Substitutions in a minibinder against a resolvase helix-turn-helix domain

The target was the helix-turn-helix domain of a resolvase from Synechococcales, with this sequence: MAKRAAVVDRVEEAHCMLSQGYSCTAVVAYLAQSKGVSRRTSQRTVQQGYALIREDIDQANIQRTDLVAQAIHLLMESARVGLKQNNPGAVVGAVAQLDKLCGLGVRK

The starting design was a 90-residue minibinder: SPSIPAILIQVLIILLGDARELFDEGKISARKAKIVVKSLIKLGKRVERRAEAPKDIKEVKKLLKELRAFLKKVKKQEKIDNARNGGKNQ

Predicted complex (target, then binder):
């Protein structure tokens, strides 16, 4: 009841503070003081805040991957149309863009 | 994270198939097929350099062999086409 609402509020605040760049130690200390919870509960809350940040990062990576896959599909279809239209210049152009996309996926 | 090289290998397979079909049906000239296949080989070499998984490296090497074999076929036809057109030049 009120216990679950307080947990949600703490985790959301931890998520927000961590996203703003506050250190783990600073957020643990802040929540223990401001929310009147044990250090152990504050540490657990910060761990849950980091889990939400990981979810945000994973969603952003999925969205980027989807956009790259869509671009690859559109460029492939453009090349296929160019082939059917007996237009090698259009094919070369589409393939050059595919080459550029290949380069984007490697810089780690 | 998804492998862009693996996706591009499938793209190359599809485009090679289309190019072969159109060339065999006479719908694109040997000269134009040569331009297309050289572009596909360039992309295939890029994919080979970028691929990290041993499976993808092996697959793109096989695909490059197929692309080069098709290029050889197209170049042979281009020489036949040129000789036929040039045979009337005296």
């Amino acid at each position: 009841m009120a216990k679950r609402a307080a947990v949600v509020d703490r985790v959301e605040e931890a998520h927000c503070m961590l996203s703003q760049g506050y250190s783990c130690t600073a957020v643990v200390a802040y929540l223990a003081q401001s929310k009147g919870v044990s250090r152990r509960t504050s540490q657990r809350t910060v761990q849950q805040g980091y889990a939400l940040i990981r979810e945000d990062i994973d969603q952003a990576n999925i969205q980027r991957t989807d956009l790259v896959a869509q671009a690859i599909h559109l460029l492939m279809e453009s090349a296929r149309v160019g082939l059917k239209q007996n237009n090698p210049g259009a094919v070369v152009g589409a393939v050059a863009q595919l080459d550029k996309l290949c380069g984007l996926g490697v810089r780690k | 994270s998804p492998s862009i090289p693996a996706i591009l290998i499938q793209v190359l397979i599809i485009l090679l198939g289309d190019a072969r079909e159109l060339f065999d049906e006479g719908k694109i000239s040997a000269r134009k097929a040569k331009i297309v296949v050289k572009s596909l080989i360039k992309l295939g070499k890029r994919v080979e350099r970028r691929a990290e998984a041993p499976k993808d490296i092996k697959e793109v090497k096989k695909l490059l062999k197929e692309l080069r074999a098709f290029l050889k076929k197209v170049k042979k036809q281009e020489k036949i086409d040129n000789a036929r057109n040039g045979g009337k030049n005296q």

The site was a mostly helical surface. Target I72, M76, L83, V91, V95 and L98 formed a nonpolar face, flanked by the charged R80 and D99 and a loop carrying N86 and P88. Binder helix 1 ran from target V68 to L83, and helix 2 from the target loop to V106. Every structure and binding outcome here was computed, and nothing was measured. Each round was compared with the parent, the best design up to that point.

Round 1 tried I28Y+I35F, and predicted binding was weaker. In the binder loop, Y28 reached target L83 as well as N86. On helix 2, however, F35 left target P88 and only grazed V92, while binder K32 lost its hydrogen bond to the target N86 backbone. The rings may have fitted poorly around the target loop.

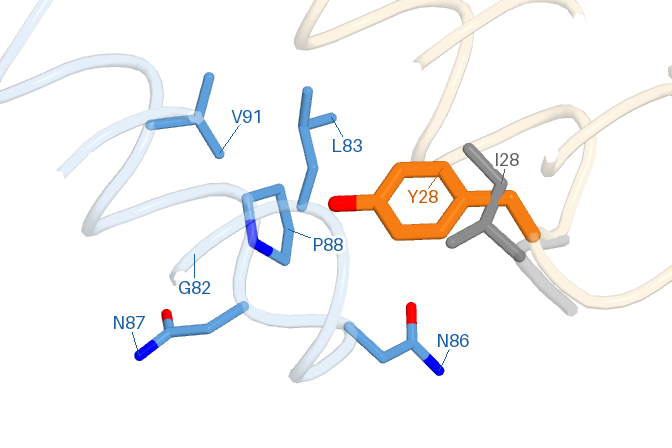
I28Y near target L83, N86 and P88, with the old side chain gray, the new one orange and target residues blue. The close-ups each come from a single predicted structure, whose polar contacts are dashed; only those that persist from model to model count as bonds in the text.

L40W+R50A, both on helix 2, came in round 2 and was expected to reduce affinity. W40 lay against target L83, V91 and V95, where leucine had only brushed V95. Alanine gave up most of the contact R50 had with target C102 and V106, and binder I14 and I28 lost packing too. These losses may have outweighed any benefit from tryptophan.

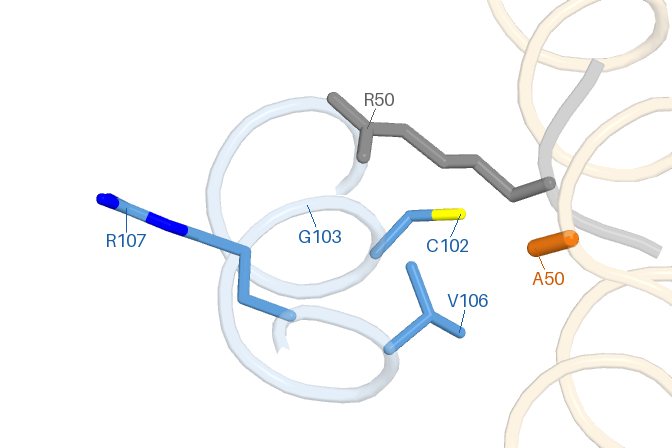
R50A beside target C102, G103 and V106.

In round 3, I14Y+V36F was predicted to bind far more weakly. In the parent, I14 on helix 1 rested on target M76 and R80, and V36 on helix 2 sat among target L83, P88 and V91. The variant could not be placed reliably, so crowding by the aromatic rings remained only a possible explanation.

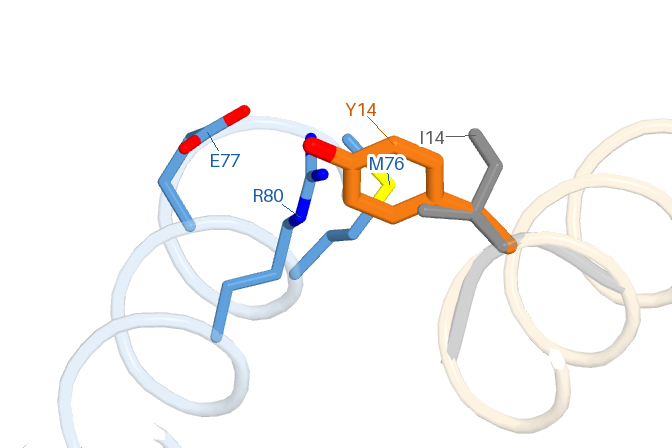
I14Y laid onto the parent's pose, near target M76, E77 and R80.

Round 4 combined S29A+L43K+R46Q+R50Y, giving much weaker predicted binding and no dependable model of the complex. Loop residue S29 had hardly met the target, but on helix 2, L43 had covered target V95, L98 and D99, R46 had formed a salt bridge with D99, and R50 had lain against C102 and V106. Burying a lysine charge was one plausible cost.

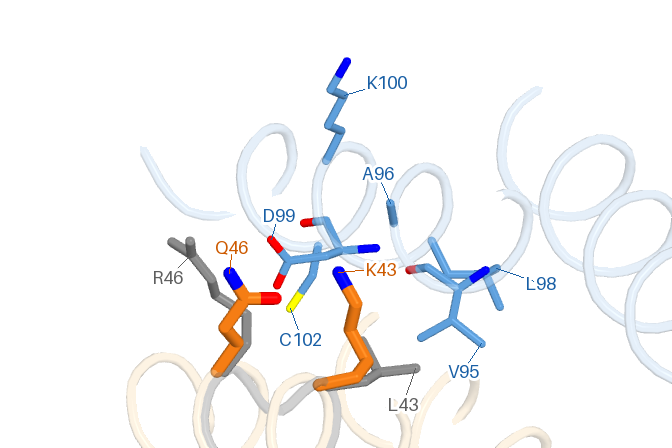
L43K+R46Q overlaid on the parent's pose, with target V95, L98, D99 and C102.

Round 5 tried L22V+L40F, which was expected to enhance affinity. V22 on helix 1 kept the contact with target L83, and F40 turned a marginal touch into packing against target V91 and V95. Binder A19 also reached L83, although binder K32 and I35 lost contacts with the target loop. The ring probably filled nonpolar space that leucine had left open. This variant became the parent.

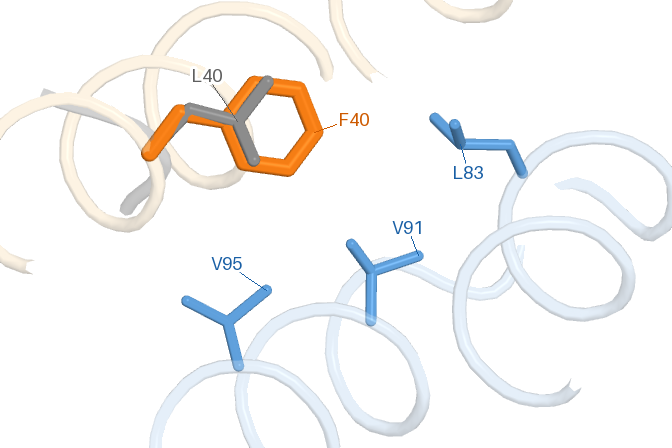
L40F with target L83, V91 and V95.

With D18E+A19L+V22A+R46V in round 6, predicted binding was far weaker. The set altered the binder's salt-bridge partners for target R80 and D99, along with positions 19 and 22 against target L83. Valine cannot pair with a carboxylate, but without a trustworthy pose the loss could not be traced to any one substitution.

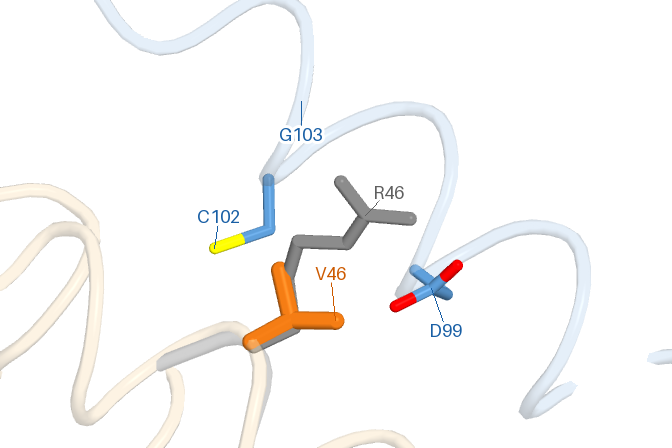
R46V superimposed on the parent's pose, near target D99, C102 and G103.

The round 7 variant, L8V+I14W+S39A+R46Y, was predicted to bind much more weakly. Binder L8 on helix 1 had spanned target I72, L98 and C102, and S39 on helix 2 had sat against target V92 and V95. Shortening L8, enlarging I14 or removing the charge of R46 could each have hurt, though the variant's placement was too uncertain to tell.

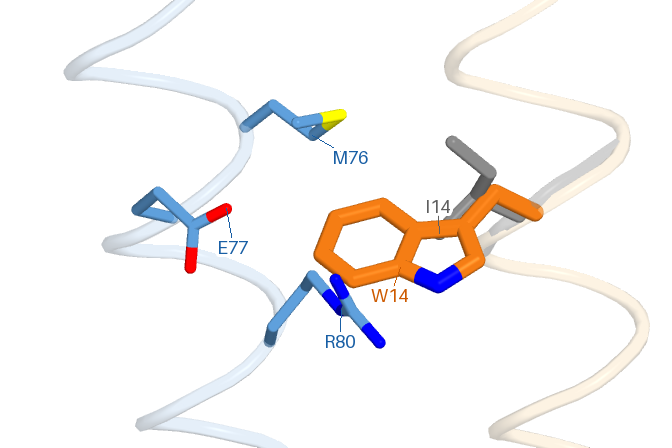
I14W laid onto the parent's pose, beside target M76, E77 and R80.

Round 8 brought I14L+E52M and weaker predicted binding. Where isoleucine had fitted against target M76 and R80, L14 only skimmed M76. M52, at a binder loop position that had lacked steady contact, just reached target K108. Because leucine and isoleucine are the same size, the result suggested that shape mattered at position 14.

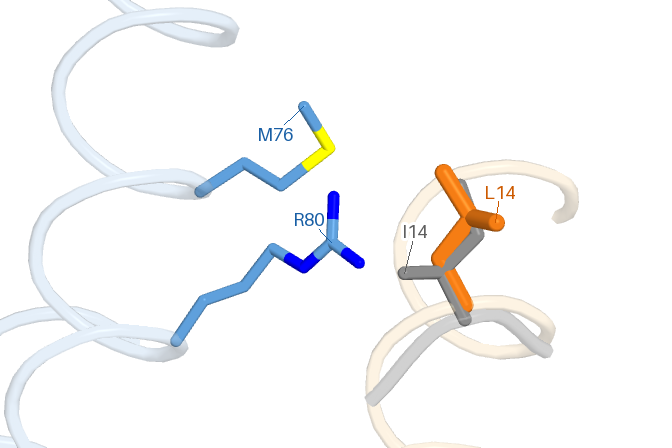
I14L with target M76 and R80.

G17S+D18E+I28K+R46S, in round 9, was expected to reduce affinity. Position 17 on helix 1 stayed off the interface, and E18 kept the salt bridge to target R80, but K28 let go of target N86. S46 hydrogen-bonded to target D99 without arginine's packing or charge pairing. Binder I14, A19 and R50 also lost contacts, which gains at I35 and F40 apparently did not offset.

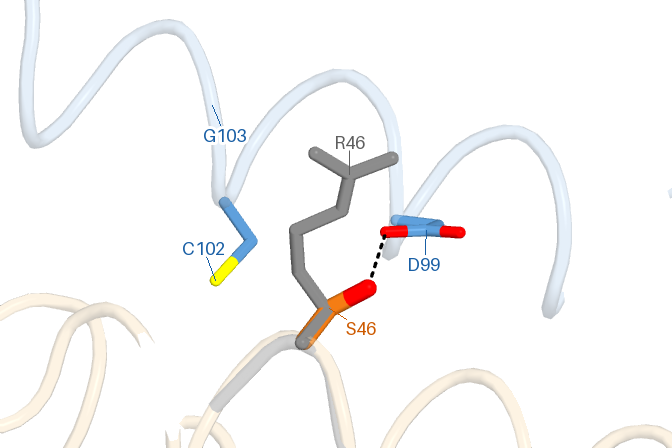
R46S near target D99, C102 and G103.

In round 10, I7Q+A33V was predicted to bind more tightly. Q7 on helix 1 lay against target I72 just as isoleucine had, and position 33 on helix 2 made no lasting target contact before or after. Binder A19 lost its contact with target L83. The contacts did not explain the gain, and both substitutions were carried forward.

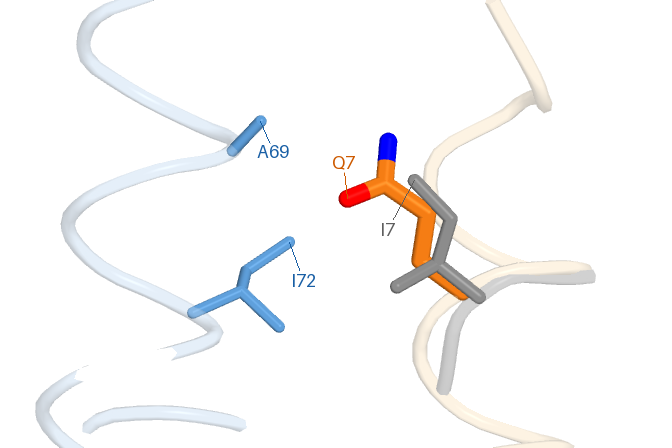
I7Q beside target A69 and I72.

Round 11 tested V11T+I35S+K42H+R50L, for which predicted binding was weaker. T11 on helix 1 still met target M76, while positions 35 and 42 stayed peripheral. L50 kept target C102 and traded G103 for V106. Binder K32 lost the hydrogen bond it made to target N86 in this parent, and binder R46 lost packing against D99. Setting a hydroxyl against methionine may have added to the cost.

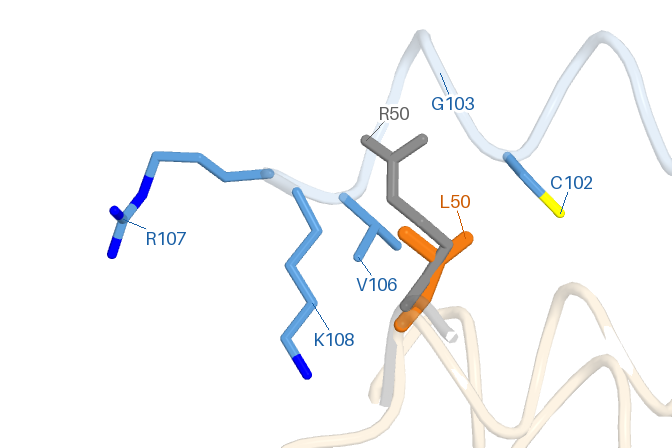
R50L with target C102, G103 and V106.

I35F+L43F followed in round 12 and was expected to reduce affinity sharply. F35 remained at the fringe near target V92, and F43 met the same target residues as leucine, V95, L98 and D99. Nearby, though, binder L8 came away from target L98 and binder S39 from target V95. The larger ring at 43 may have held its neighbours off the surface.

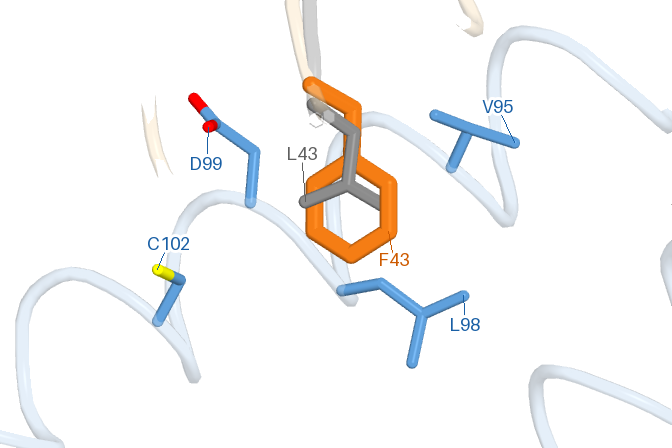
L43F among target V95, L98, D99 and C102.

Round 13 tried I35R+A69K, and predicted binding was essentially unchanged. R35 brushed target P88 and G89 in addition to V92, without settling against any of them. Binder position 69, on helix 3, had no steady target contact in either form. Both sites seemed to tolerate a positive charge, and the parent was retained.

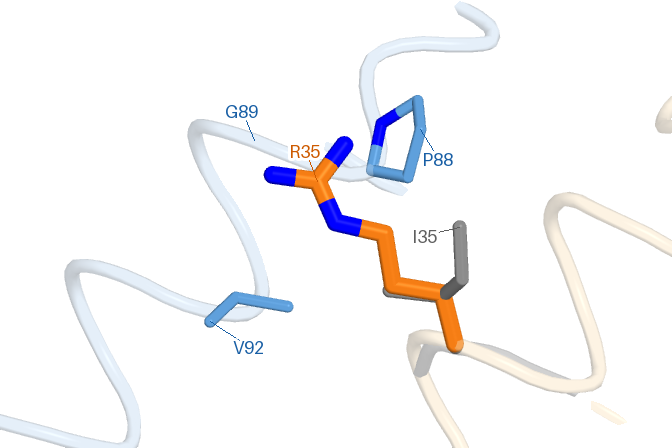
I35R near target P88, G89 and V92.

For I4F+Q7Y+L15F+K42R, in round 14, predicted binding was far weaker, and no reliable bound arrangement emerged. Along helix 1 of the parent, I4 had contacted target V68 and C102, Q7 target I72, and L15 target A79 and R80, while K42 on helix 2 had been marginal. The added rings may have been too bulky for helix 1 to lie close.

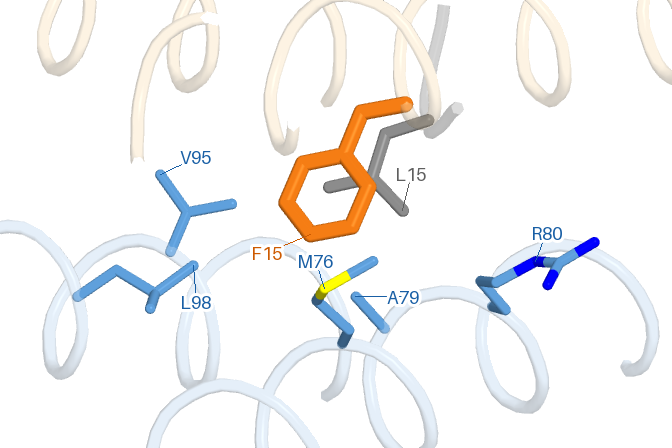
L15F overlaid on the parent's pose, with target M76, A79, R80 and L98.

The round 15 pair, D18E+I35E, was predicted to bind more weakly. E35 made only glancing contact with target P88 and V92. E18 preserved the salt bridge and also lay along target R80, while binder I14 lost its own contact with R80, as in round 9. The longer acid may have shifted that arginine away from I14.

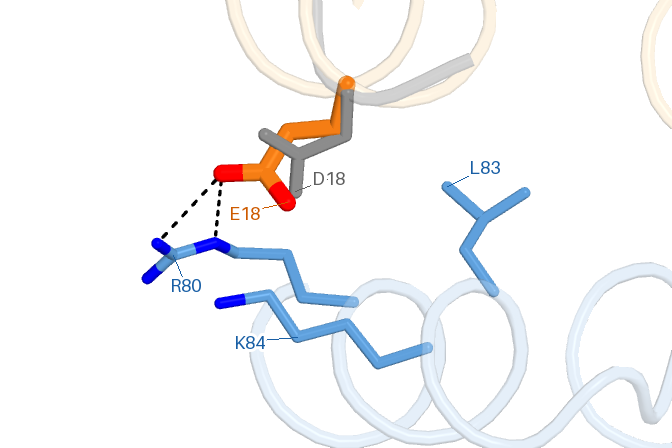
D18E beside target R80, L83 and K84.

Round 16 combined S1Q+I28M+R46N+A69K, and predicted binding was stronger. N46 gave up the salt bridge but hydrogen-bonded to both the side chain and backbone of target D99, while staying packed against D99 and C102. At the binder's N-terminus, Q1 settled on target T65, which serine had only grazed. M28 kept the contacts with target L83 and N86, binder V22 regained L83, and K69 stayed off the interface. The amide at 46 plausibly helped, though its effect was not isolated. This variant became the parent.

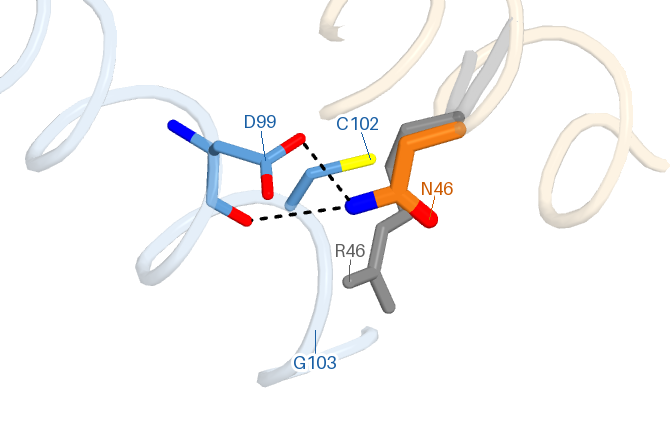
R46N with target D99, C102 and G103.

In round 17, D18R+V22L was expected to reduce affinity. L22 met target L83 as valine had, but R18 lost the salt bridge to target R80 and only brushed L83. Binder I14 and K32 lost contacts, while I4 and I35 gained some. Placing a positive charge near the target arginine was the likeliest cause.

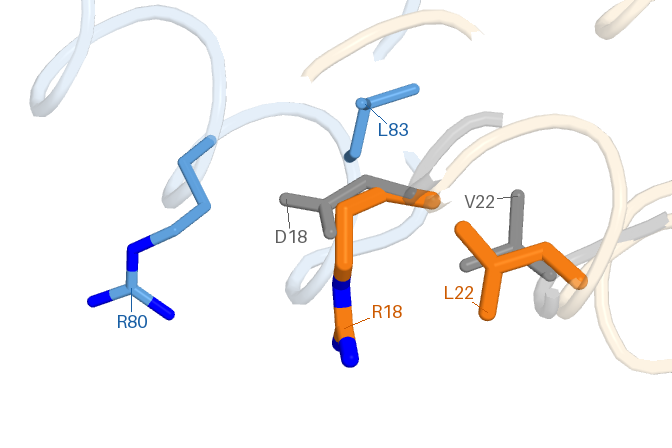
D18R+V22L near target R80 and L83.

Round 18 tried L43A+R50A, which was predicted to bind more weakly. A43 lost target L98 and scarcely reached V95 or D99, and A50 only skimmed target C102 and V106. Binder S39 left target V95, and binder N46 lost its bond to the D99 backbone and its packing against C102. The longer side chains had probably helped seat this stretch of helix 2.

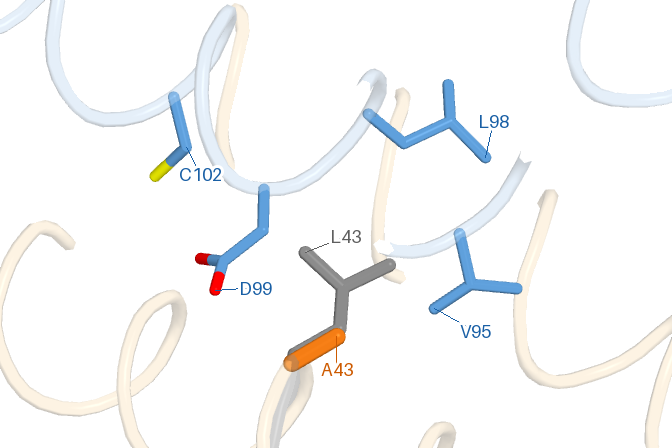
L43A with target V95, L98, D99 and C102.

The best design overall came from round 16. It carried S1Q+I7Q+L22V+I28M+A33V+L40F+R46N+A69K, had a confidently modelled interface, and was predicted to bind far more tightly than the start. Its sequence was: QPSIPAQLIQVLIILLGDAREVFDEGKMSARKVKIVVKSFIKLGKNVERRAEAPKDIKEVKKLLKELRKFLKKVKKQEKIDNARNGGKNQ

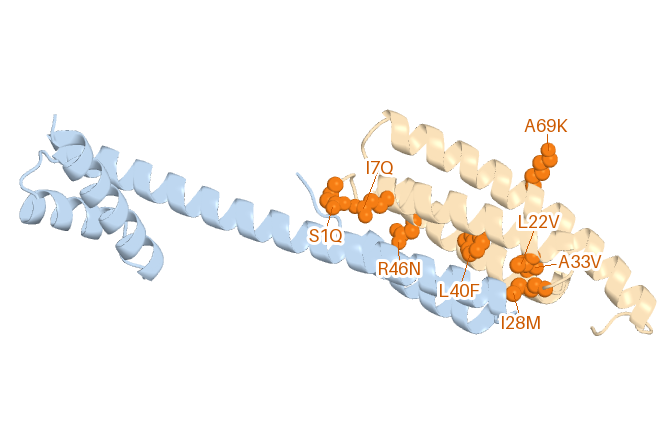
The final complex, with the target pale blue, the binder pale orange and side chains that differ from the start as orange spheres.

Since substitutions always came in groups, the preferences of single positions were inferences. On binder helix 1, the predictions favored aliphatic side chains at I4, L8, V11, I14 and L15, along the target surface from V68 to R80, with glutamine accepted at 7. They favored a short acid, D18, opposite target R80, and nonpolar V22 and loop residue M28 against target L83.

On helix 2, they favored K32 at the target loop, compact V36 and S39, and an aromatic F40 over target V91 and V95. Leucine suited position 43, against target V95 and L98. Position 46 did best with asparagine, which both packed and hydrogen-bonded at target D99, and position 50 with arginine beside target C102 and G103.

The changes to avoid, judging by predicted binding, were aromatic bulk at binder positions that already fitted closely, such as 14, 15, 36 and 43, a longer or oppositely charged residue at 18, a charge at 43, and trimming 43 or 50 to alanine.